# Fitting a nanobody to a response regulatory domain

This site asks a binder to cover exposed hydrocarbon while also satisfying hydroxyl groups, backbone groups and charges of both signs. It spans a helix face and the neighbouring strand of a response regulatory domain-containing protein from Bacteroidota. All structures and outcomes here are a model's predictions, plausible but untested by experiment.

Target sequence: MLSPLRILVAEDEDTNYLYLSALLTRFNHSVFRAVNGKEAVDFIRETDDVDLVLMDIKMPVLNGYDALKLIKKLKPYLPVVAQTAYALSDDEQNIRAAGFDGYIAKPIMKNQLVNIIDSIHKH

Starting nanobody: QVQLQESGGGLVQAGGSLRLSCVASGRTSSLAQMVWFRQAPGKERKFVAAINEVIIDYAESVKGRFTISRDNAKNTVHLQMNSLKPEDTAVYYCHSLGLRSPANYWGKGTQVTVSS

Predicted structure:
């Protein structure tokens, strides 16, 4: 059972964002967009009303790893879930070592999204 | 920046139809997605349907009965509601997301009441 969340999506590709925004909206979540890591960090610095960040790892200006570090300094308890193009064990190890609260591989499926959000916000 | 205005609500008997419209004005080229939500008295606002350049999606409870469509020439989104049930009674809100910004826009809502 999903509770409505306020979710920041950091994604530089419009088509990927459009797909993800529709999916999140289907589950009654509020969606905000950042087009790169710097915008994501700026939004988190200026706004207290975000429950979850979905962060694409590969972005221009400031990548997802660097953005994660800055966001965690600003709001250590804010969940940040990585979006990755590859579901490989190498990526998983790097993602965990960086301090992401979870990851989800593209293309993002409905059940994967529900499961990761539930696992992050249940406890 | 962007204003959304809903219309087309009203009172209708169960089994009937209504067509809602949402007109967007202002900097509408900055919009990514148009969405219908609804809120029944004492309940949380719930997703009904969404349309963007990539997909069209519906809440399970309205699939087959409601159709969302867009008229880009008029910056208008429609919700054709057929086979209405008393459970569809709610205020229907138009909502839009910014394409390349975090902006979110809401209309003021239009009441739909379905009587038995």
């Amino acid at each position: 059972m999903l509770s409505p969340l306020r979710i920041l999506v950091a994604e530089d590709e419009d088509t990927n964002y459009l797909y993800l925004s529709a999916l999140l909206t289907r589950f009654n979540h509020s969606v905000f967009r950042a087009v790169n890591g710097k915008e994501a960090v700026d939004f988190i610095r200026e706004t207290d009303d975000v429950d979850l960040v979905l962060m694409d790892i590969k972005m221009p200006v400031l990548n997802g790893y660097d953005a994660l570090k800055l966001i965690k300094k600003l709001k250590p308890y804010l969940p940040v879930v990585a979006q990755t193009a590859y579901a490989l064990s190498d990526d998983e190890q790097n993602i965990r070592a960086a301090g992401f609260d979870g990851y989800i591989a593209k293309p993002i499926m409905k059940n994967q999204l529900v499961n990761i959000i539930d696992s992050i916000h249940k406890h | 920046q962007v204003q959304l205005q809903e219309s087309g609500g009203g009172l209708v008997q169960a089994g009937g139809s209504l067509r809602l419209s949402c007109v967007a004005s202002g900097r509408t080229s900055s919009l990514a997605q148009m969405v219908w939500f609804r809120q029944a008295p004492g309940k949380e606002r719930k997703f009904v349907a969404a349309i963007n350049e990539v997909i069209i999606d519906y809440a399970e409870s309205v699939k087959g009965r409601f159709t969302i469509s867009r008229d880009n020439a008029k910056n208008t989104v429609h919700l054709q509601m057929n086979s209405l049930k008393p459970e569809d009674t709610a205020v229907y809100y138009c909502h839009s997301l910014g394409l390349r910004s975090p902006a979110n826009y809401w209309g003021k809502g239009t009441q739909v009441t379905v009587s038995s």

Numbering is sequential along each chain and follows no antibody scheme. Target residues are always marked as such, and all others belong to the nanobody. At the start, the CDR1 and CDR2 loops and part of the framework meet the helix, while CDR3 follows the strand. Each design is made from, and compared with, the best design so far.

## The helix face and its flanking charges

What does p.Gln33Leu/p.Arg100Phe do to the starting nanobody?

Result: Predicted affinity falls. In CDR1, Gln33 hydrogen-bonds to target Ser21, Thr25 and the backbone of target Ala22, whereas leucine can only rest against target Ala22 and Thr25. In CDR3, Phe100 gives up arginine's salt bridge to target Asp14 and merely grazes the surface. Either loss of polar pairing could be responsible, and neither substitution is kept.

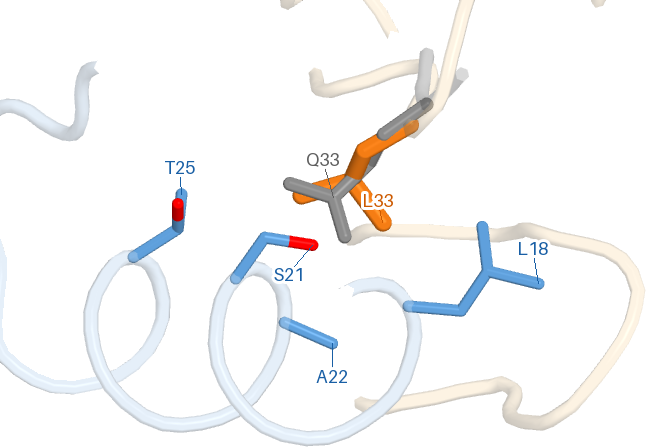
The p.Gln33Leu site, with the old side chain gray, the new one orange, and target Leu18, Ser21, Ala22 and Thr25 blue. The close-ups each come from a single predicted structure, whose polar contacts are dashed; the text goes by what most predictions agree on, which may be fewer bonds.

How does CDR2 respond to the smaller side chains of p.Ile55Val/p.Tyr58Ser?

Result: Predicted affinity rises, and this becomes the best design so far. Val55 keeps isoleucine's contact with target Ala22 and also meets target Tyr19. Position 58 bonds to target Arg26 through its backbone, which serine does just as tyrosine does. Valine may fit the helix more closely, but the pair shares the credit, and both are carried forward.

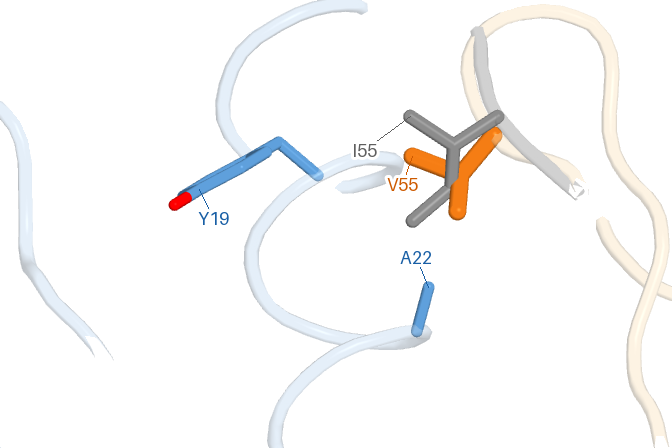
The p.Ile55Val substitution beside target Tyr19 and Ala22.

What happens when p.Leu99Arg adds a charge to CDR3?

Result: Predicted affinity stays about level, so leucine remains. Arginine loses leucine's packing against target Asp14 and Leu18 but preserves the backbone hydrogen bond to target Arg33. The Gly98 backbone gains a bond to target Tyr17, which may offset the loss.

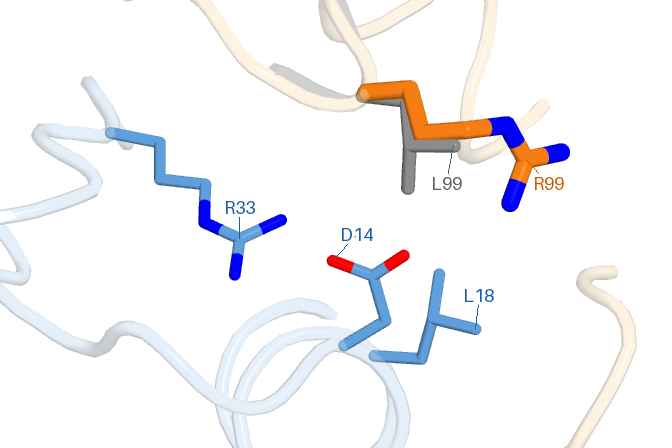
The p.Leu99Arg substitution with target Asp14, Leu18 and Arg33.

How does the design fare with p.Asp57Glu/p.Arg100Ile?

Result: Predicted affinity falls sharply. Beforehand, Asp57 forms a salt bridge with target Arg26, as Arg100 does with target Asp14. Glutamate keeps the charge on a longer side chain, while isoleucine has no charge to offer. The variant cannot be placed reliably on the target, so its contacts are unknown and neither substitution can be singled out.

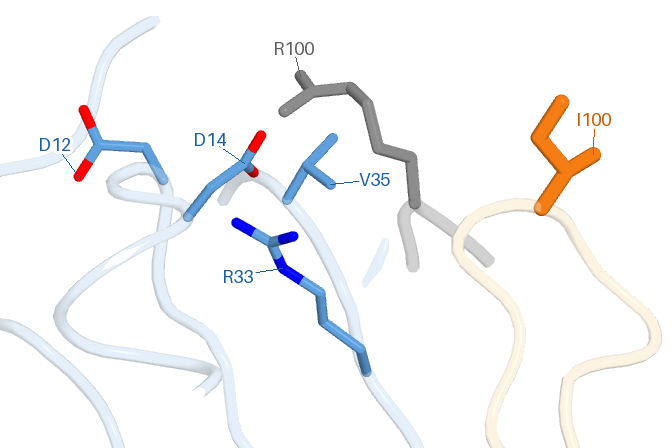
The p.Arg100Ile substitution, laid onto the earlier design's pose, near target Asp12, Asp14, Arg33 and Val35.

What follows from the single CDR2 substitution p.Asp57Ile?

Result: There is a large fall in predicted affinity. Isoleucine still lies against target Arg26 but cannot pair with its charge. Ser58 also loses its backbone bond to that arginine, and Val55 leaves target Tyr19 and Ala22. Aspartate therefore seems to help seat this whole stretch of CDR2.

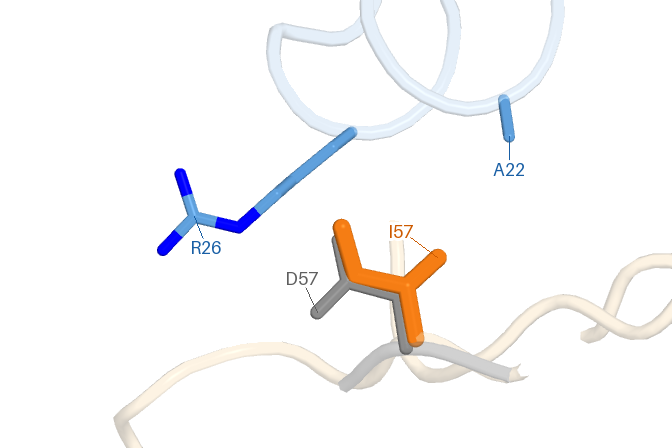
The p.Asp57Ile substitution next to target Ala22 and Arg26.

## The strand and the helices beside it

What is the effect of removing a CDR3 side chain with p.Ser101Gly?

Result: Predicted affinity hardly moves, and serine stays. Ser101 only brushes target Arg33, and glycine is similarly loose near target Arg33, Val35 and Glu39. Gly98 gains a backbone bond to target Tyr17 while Leu99 loses contact with target Leu18, possibly an even exchange.

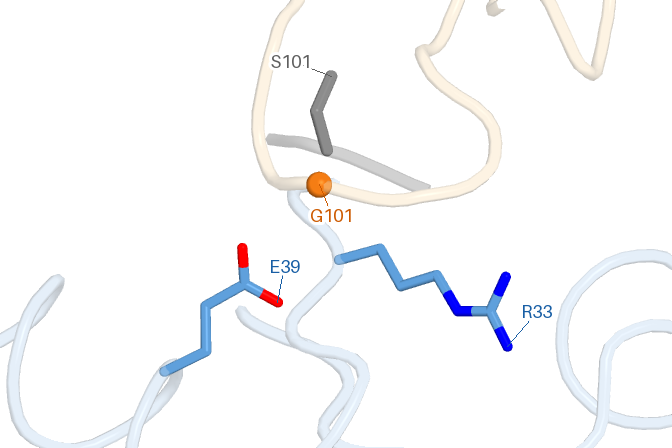
The p.Ser101Gly substitution near target Arg33 and Glu39.

What comes of changing CDR2 and CDR3 together with p.Asn52Phe/p.Pro102Gly?

Result: Predicted affinity falls steeply. Phe52 still touches target Leu18 but lacks the amide with which asparagine bonds to its backbone. Gly102 gives up proline's packing against target Phe32 and Phe43, and probably loosens the loop. Gln33 also loses its bonds to target Ser21 and Ala22, and Val54 leaves target Leu18, a broad disturbance that either substitution might cause.

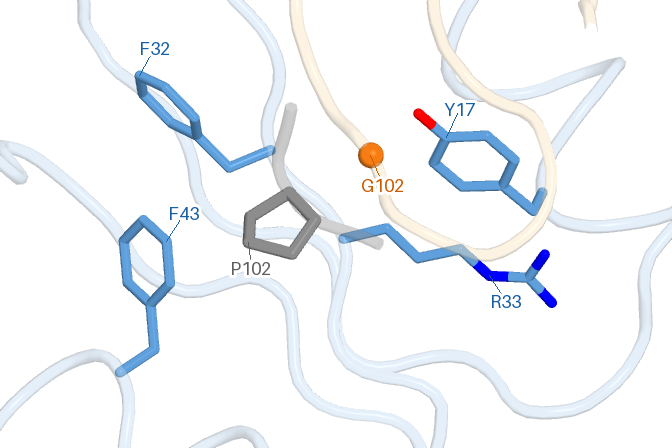
The p.Pro102Gly substitution among target Tyr17, Phe32, Arg33 and Phe43.

How does p.Gln33Ala/p.Ser101Asp compare with the best design so far?

Result: Its predicted affinity falls. Alanine is too short to replace glutamine's hydrogen bonds to target Ser21, Ala22 and Thr25. Asp101, like serine, only skims target Arg33, and Leu97 loses contact with target Val31. The larger contact change is at position 33, although the added negative charge may also matter.

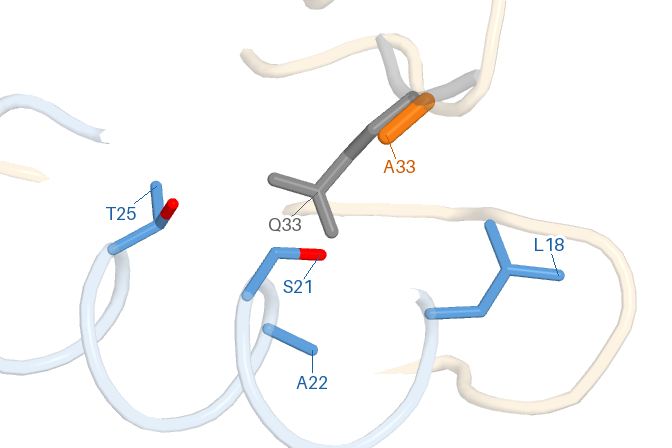
The p.Gln33Ala substitution facing target Leu18, Ser21, Ala22 and Thr25.

Where does the CDR3 pair p.Ser101Arg/p.Asn104Ala leave the design?

Result: Predicted affinity is about the same, and the pair is not kept. The long Arg101 reaches target Phe43 and forms a salt bridge with target Glu46, while Ala104 loses asparagine's bond to the backbone of target Val31. Leu97, Arg100 and Pro102 part from target Val31, Asp14 and Phe43, respectively. Gains and losses may cancel.

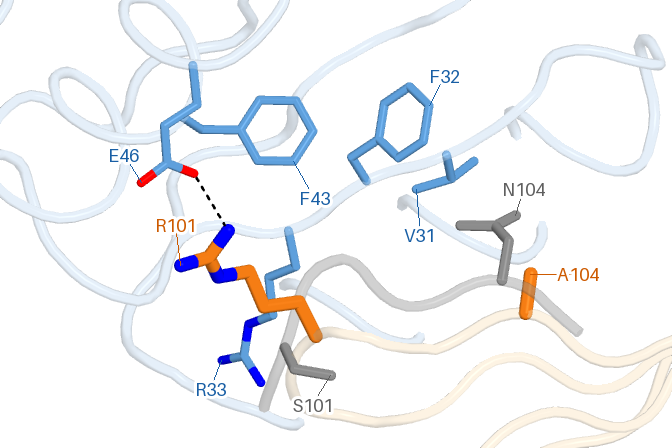
The p.Ser101Arg/p.Asn104Ala substitutions with target Val31, Phe32, Arg33, Phe43 and Glu46.

What does an aromatic ring do in p.Pro102Phe?

Result: Little changes in predicted affinity, so proline remains. Phenylalanine keeps the contacts with target Phe32 and Phe43 and extends to target Arg33 and Ala34. Leu99 gains target Tyr17 as Arg100 leaves target Val35. This aromatic patch appears to accept either nonpolar ring without rewarding the larger one.

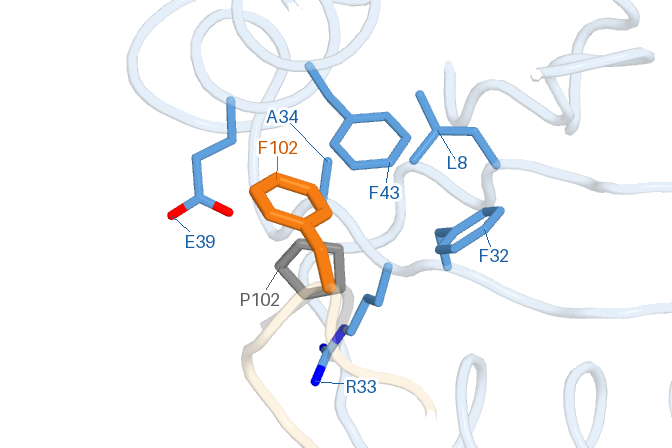
The p.Pro102Phe substitution against target Phe32, Arg33, Ala34 and Phe43.

## The seam between helix and strand

What happens when p.Ala32Asn places an amide in CDR1?

Result: Predicted affinity falls. Ala32 sits at the fringe of target Tyr17 and Leu18. Asparagine makes fuller contact with target Leu18 but gains no hydrogen bond to the target, and Leu97 loses target Val31. The added bulk may shift nearby packing.

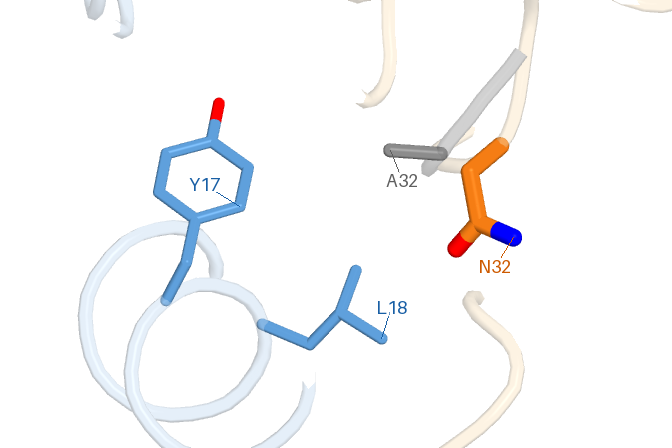
The p.Ala32Asn substitution beside target Tyr17 and Leu18.

How does trimming CDR3 with p.Leu97Ala play out?

Result: The substitution brings a fall in predicted affinity. Leucine rests on target Val31, whereas alanine makes no lasting contact. With no other contact changing, the likely cause is the lost hydrophobic cover over that valine.

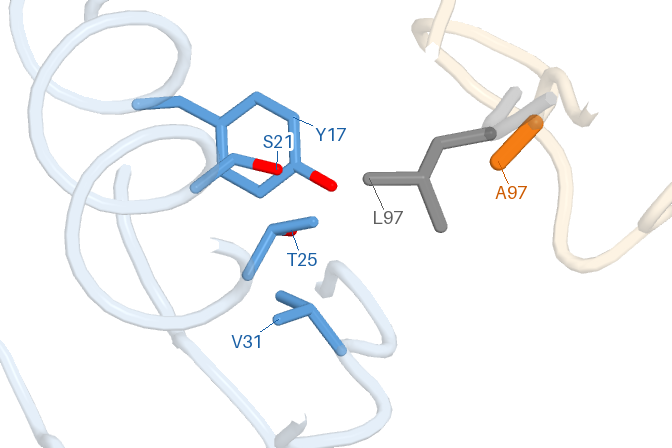
The p.Leu97Ala substitution with target Tyr17, Ser21, Thr25 and Val31.

## Around the target's arginines

What does p.Arg100Ser do by taking a charge out of CDR3?

Result: Predicted affinity holds roughly steady, and arginine stays. Serine loses both the salt bridge to target Asp14 and the contact with target Val35, while the Gly98 backbone gains a bond to target Tyr17. The bridge may be worth little, as is common where water competes for charges, or the new bond may compensate.

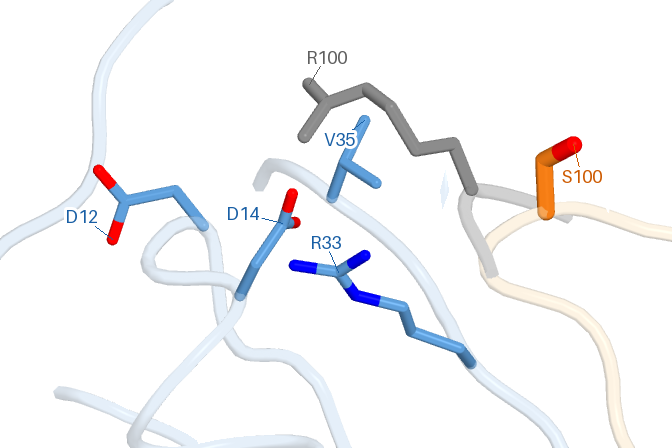
The p.Arg100Ser substitution near target Asp12, Asp14, Arg33 and Val35.

How does CDR2 take the aromatic substitution p.Asp57Tyr?

Result: Predicted affinity falls. Tyrosine spreads over target Ala22, Leu23 and Arg26 but forfeits aspartate's salt bridge. As with isoleucine here, Ser58 loses its bond to target Arg26 and Val55 leaves target Ala22. Farther away, Arg100 switches from target Asp14 to target Glu39. Broader packing apparently cannot replace the charge pair at position 57.

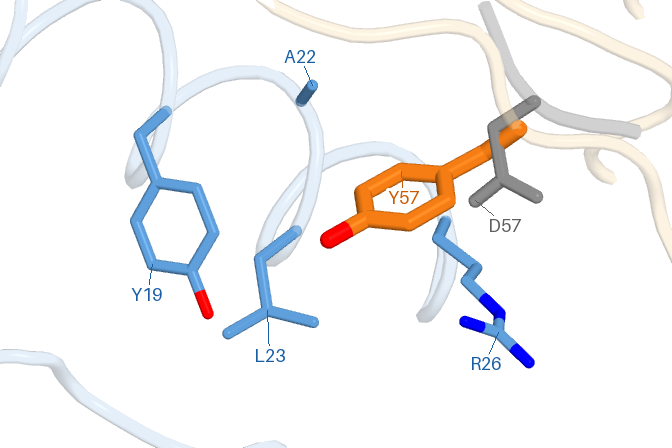
The p.Asp57Tyr substitution along target Tyr19, Ala22, Leu23 and Arg26.

What follows when p.Ser101Asn exchanges a hydroxyl for an amide?

Result: Predicted affinity rises, and Asn101 joins Val55 and Ser58 in the best design so far. Where serine scarcely reaches target Arg33, asparagine hydrogen-bonds to its backbone. Gly98 and Leu99 both engage target Tyr17, and Arg100 trades target Asp14 for target Glu39, escaping the like charge of target Arg33. Gln33 loses its bond to target Ser21 but still touches it. Glycine, aspartate and arginine at position 101 make no such bond to the strand, which suggests that the amide suits it particularly well.

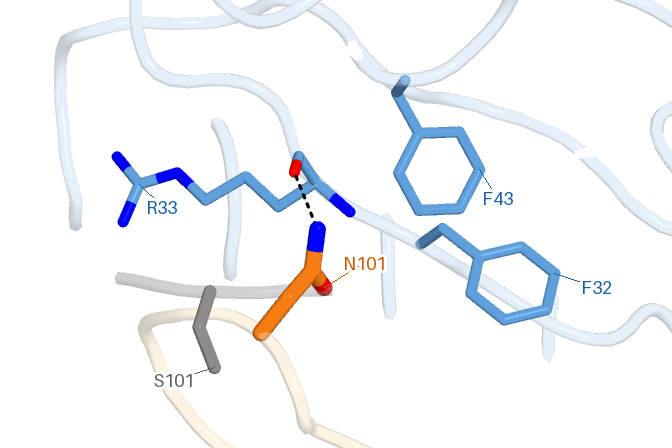
The p.Ser101Asn substitution beside target Phe32, Arg33 and Phe43.

## The middle of the helix and the strand edge

What is the effect of the aromatic pair p.Gln33Phe/p.Asp57Tyr?

Result: Predicted affinity falls a long way. Phenylalanine cannot supply glutamine's hydrogen bonds to target Ala22 and Thr25, and tyrosine lacks the charge that pairs with target Arg26. No dependable arrangement of the complex emerges, so these explanations rest on chemistry alone and the blame cannot be divided.

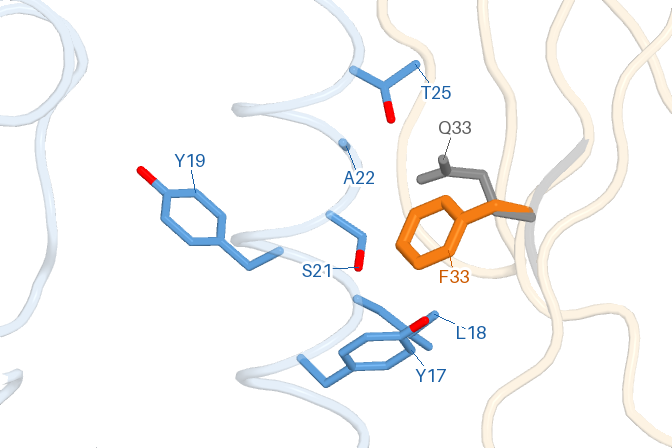
The p.Gln33Phe substitution, overlaid on the earlier design's pose, near target Leu18, Ser21, Ala22 and Thr25.

How does the far end of CDR3 respond to p.Asn104Val?

Result: Predicted affinity falls. Valine cannot reproduce asparagine's bond to the backbone of target Val31 and finds no stable contact, although Gln33 regains its bond to target Ser21. The lost strand bond is a plausible cause. The earlier Ala104 design loses it without a net cost, but there Arg101 may compensate.

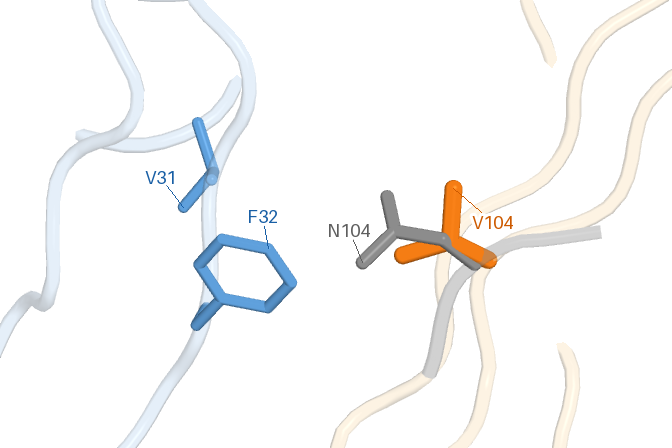
The p.Asn104Val substitution next to target Val31 and Phe32.

What does a larger side chain in CDR1 bring in p.Ala32Tyr?

Result: A steep fall in predicted affinity follows. Tyrosine, like alanine, only grazes target Leu18, and Gln33 shifts from packing against target Ser21 to bonding with it. These contacts do not explain so large an effect. Taken with the Asn32 design, it suggests that the loop needs a small residue here.

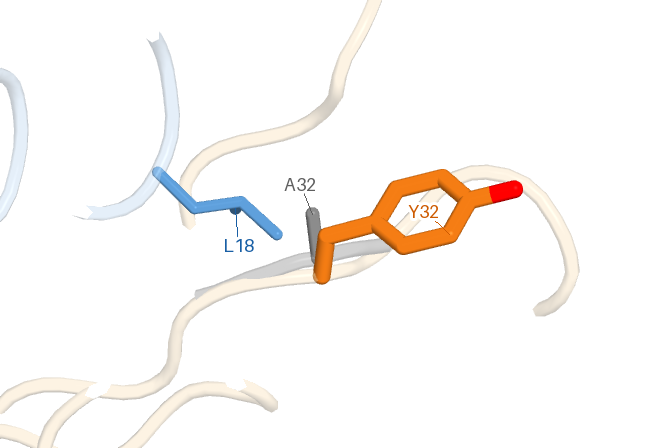
The p.Ala32Tyr substitution near target Leu18.

What happens at the neighbouring position with p.Gln33Tyr?

Result: Predicted affinity falls sharply. Tyrosine keeps a bond to the backbone of target Ala22 and lies against target Ala22 and Thr25, but loses the hydrogen bond to that threonine and the contact with target Ser21. Glutamine's slim, flexible amide probably matches this spot in a way that a rigid ring cannot.

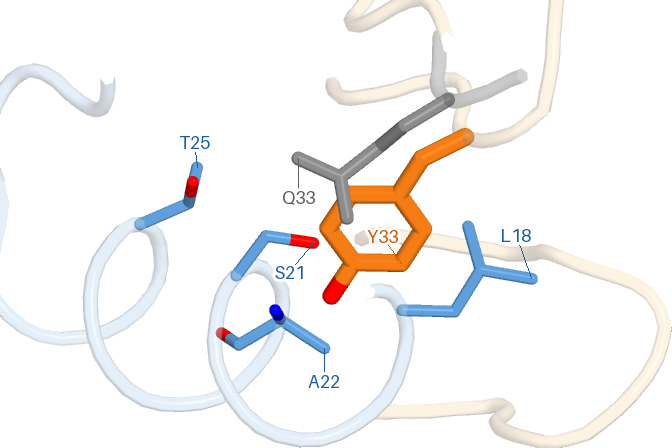
The p.Gln33Tyr substitution facing target Leu18, Ser21, Ala22 and Thr25.

## The whole interface

The best design overall is p.Ile55Val/p.Tyr58Ser/p.Ser101Asn. Its predicted affinity is higher than that of the starting nanobody, and its interface is modelled with confidence.

Final sequence: QVQLQESGGGLVQAGGSLRLSCVASGRTSSLAQMVWFRQAPGKERKFVAAINEVVIDSAESVKGRFTISRDNAKNTVHLQMNSLKPEDTAVYYCHSLGLRNPANYWGKGTQVTVSS

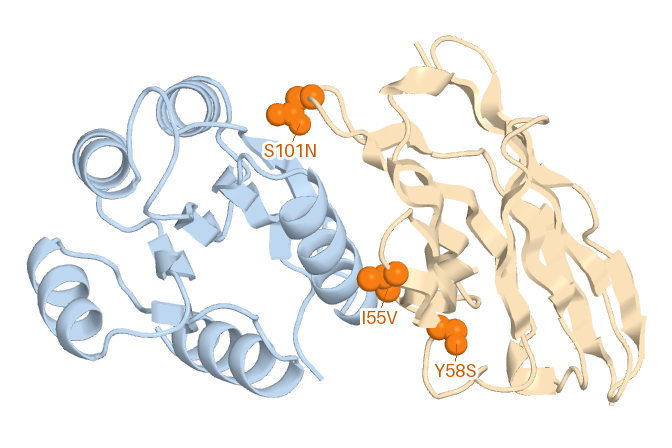
The final complex, with the target pale blue, the nanobody pale orange and the side chains that differ from the start as orange spheres.

Along the helix, the predictions favor Gln33 bonding to target Ala22 and Thr25, and Asp57 pairing with target Arg26. They also favor a small Ala32 and the compact combination of Val55 and Ser58. Asn52 bonds to the backbone of target Leu18, and Val35, Phe37 and Phe47 cover target Thr25, though their separate contributions are untested.

Along the strand, the predictions favor hydrophobic Leu97 over target Val31, with the amides of Asn101 and Asn104 bonding to the target's backbone. Positions 99, 100 and 102 are more forgiving, each accepting a quite different side chain with little predicted change. The things to avoid are added bulk at position 32, a shortened side chain at 97, and nonpolar or aromatic replacements for Gln33 and Asp57, where packing does not appear to make up for the lost polar pairing.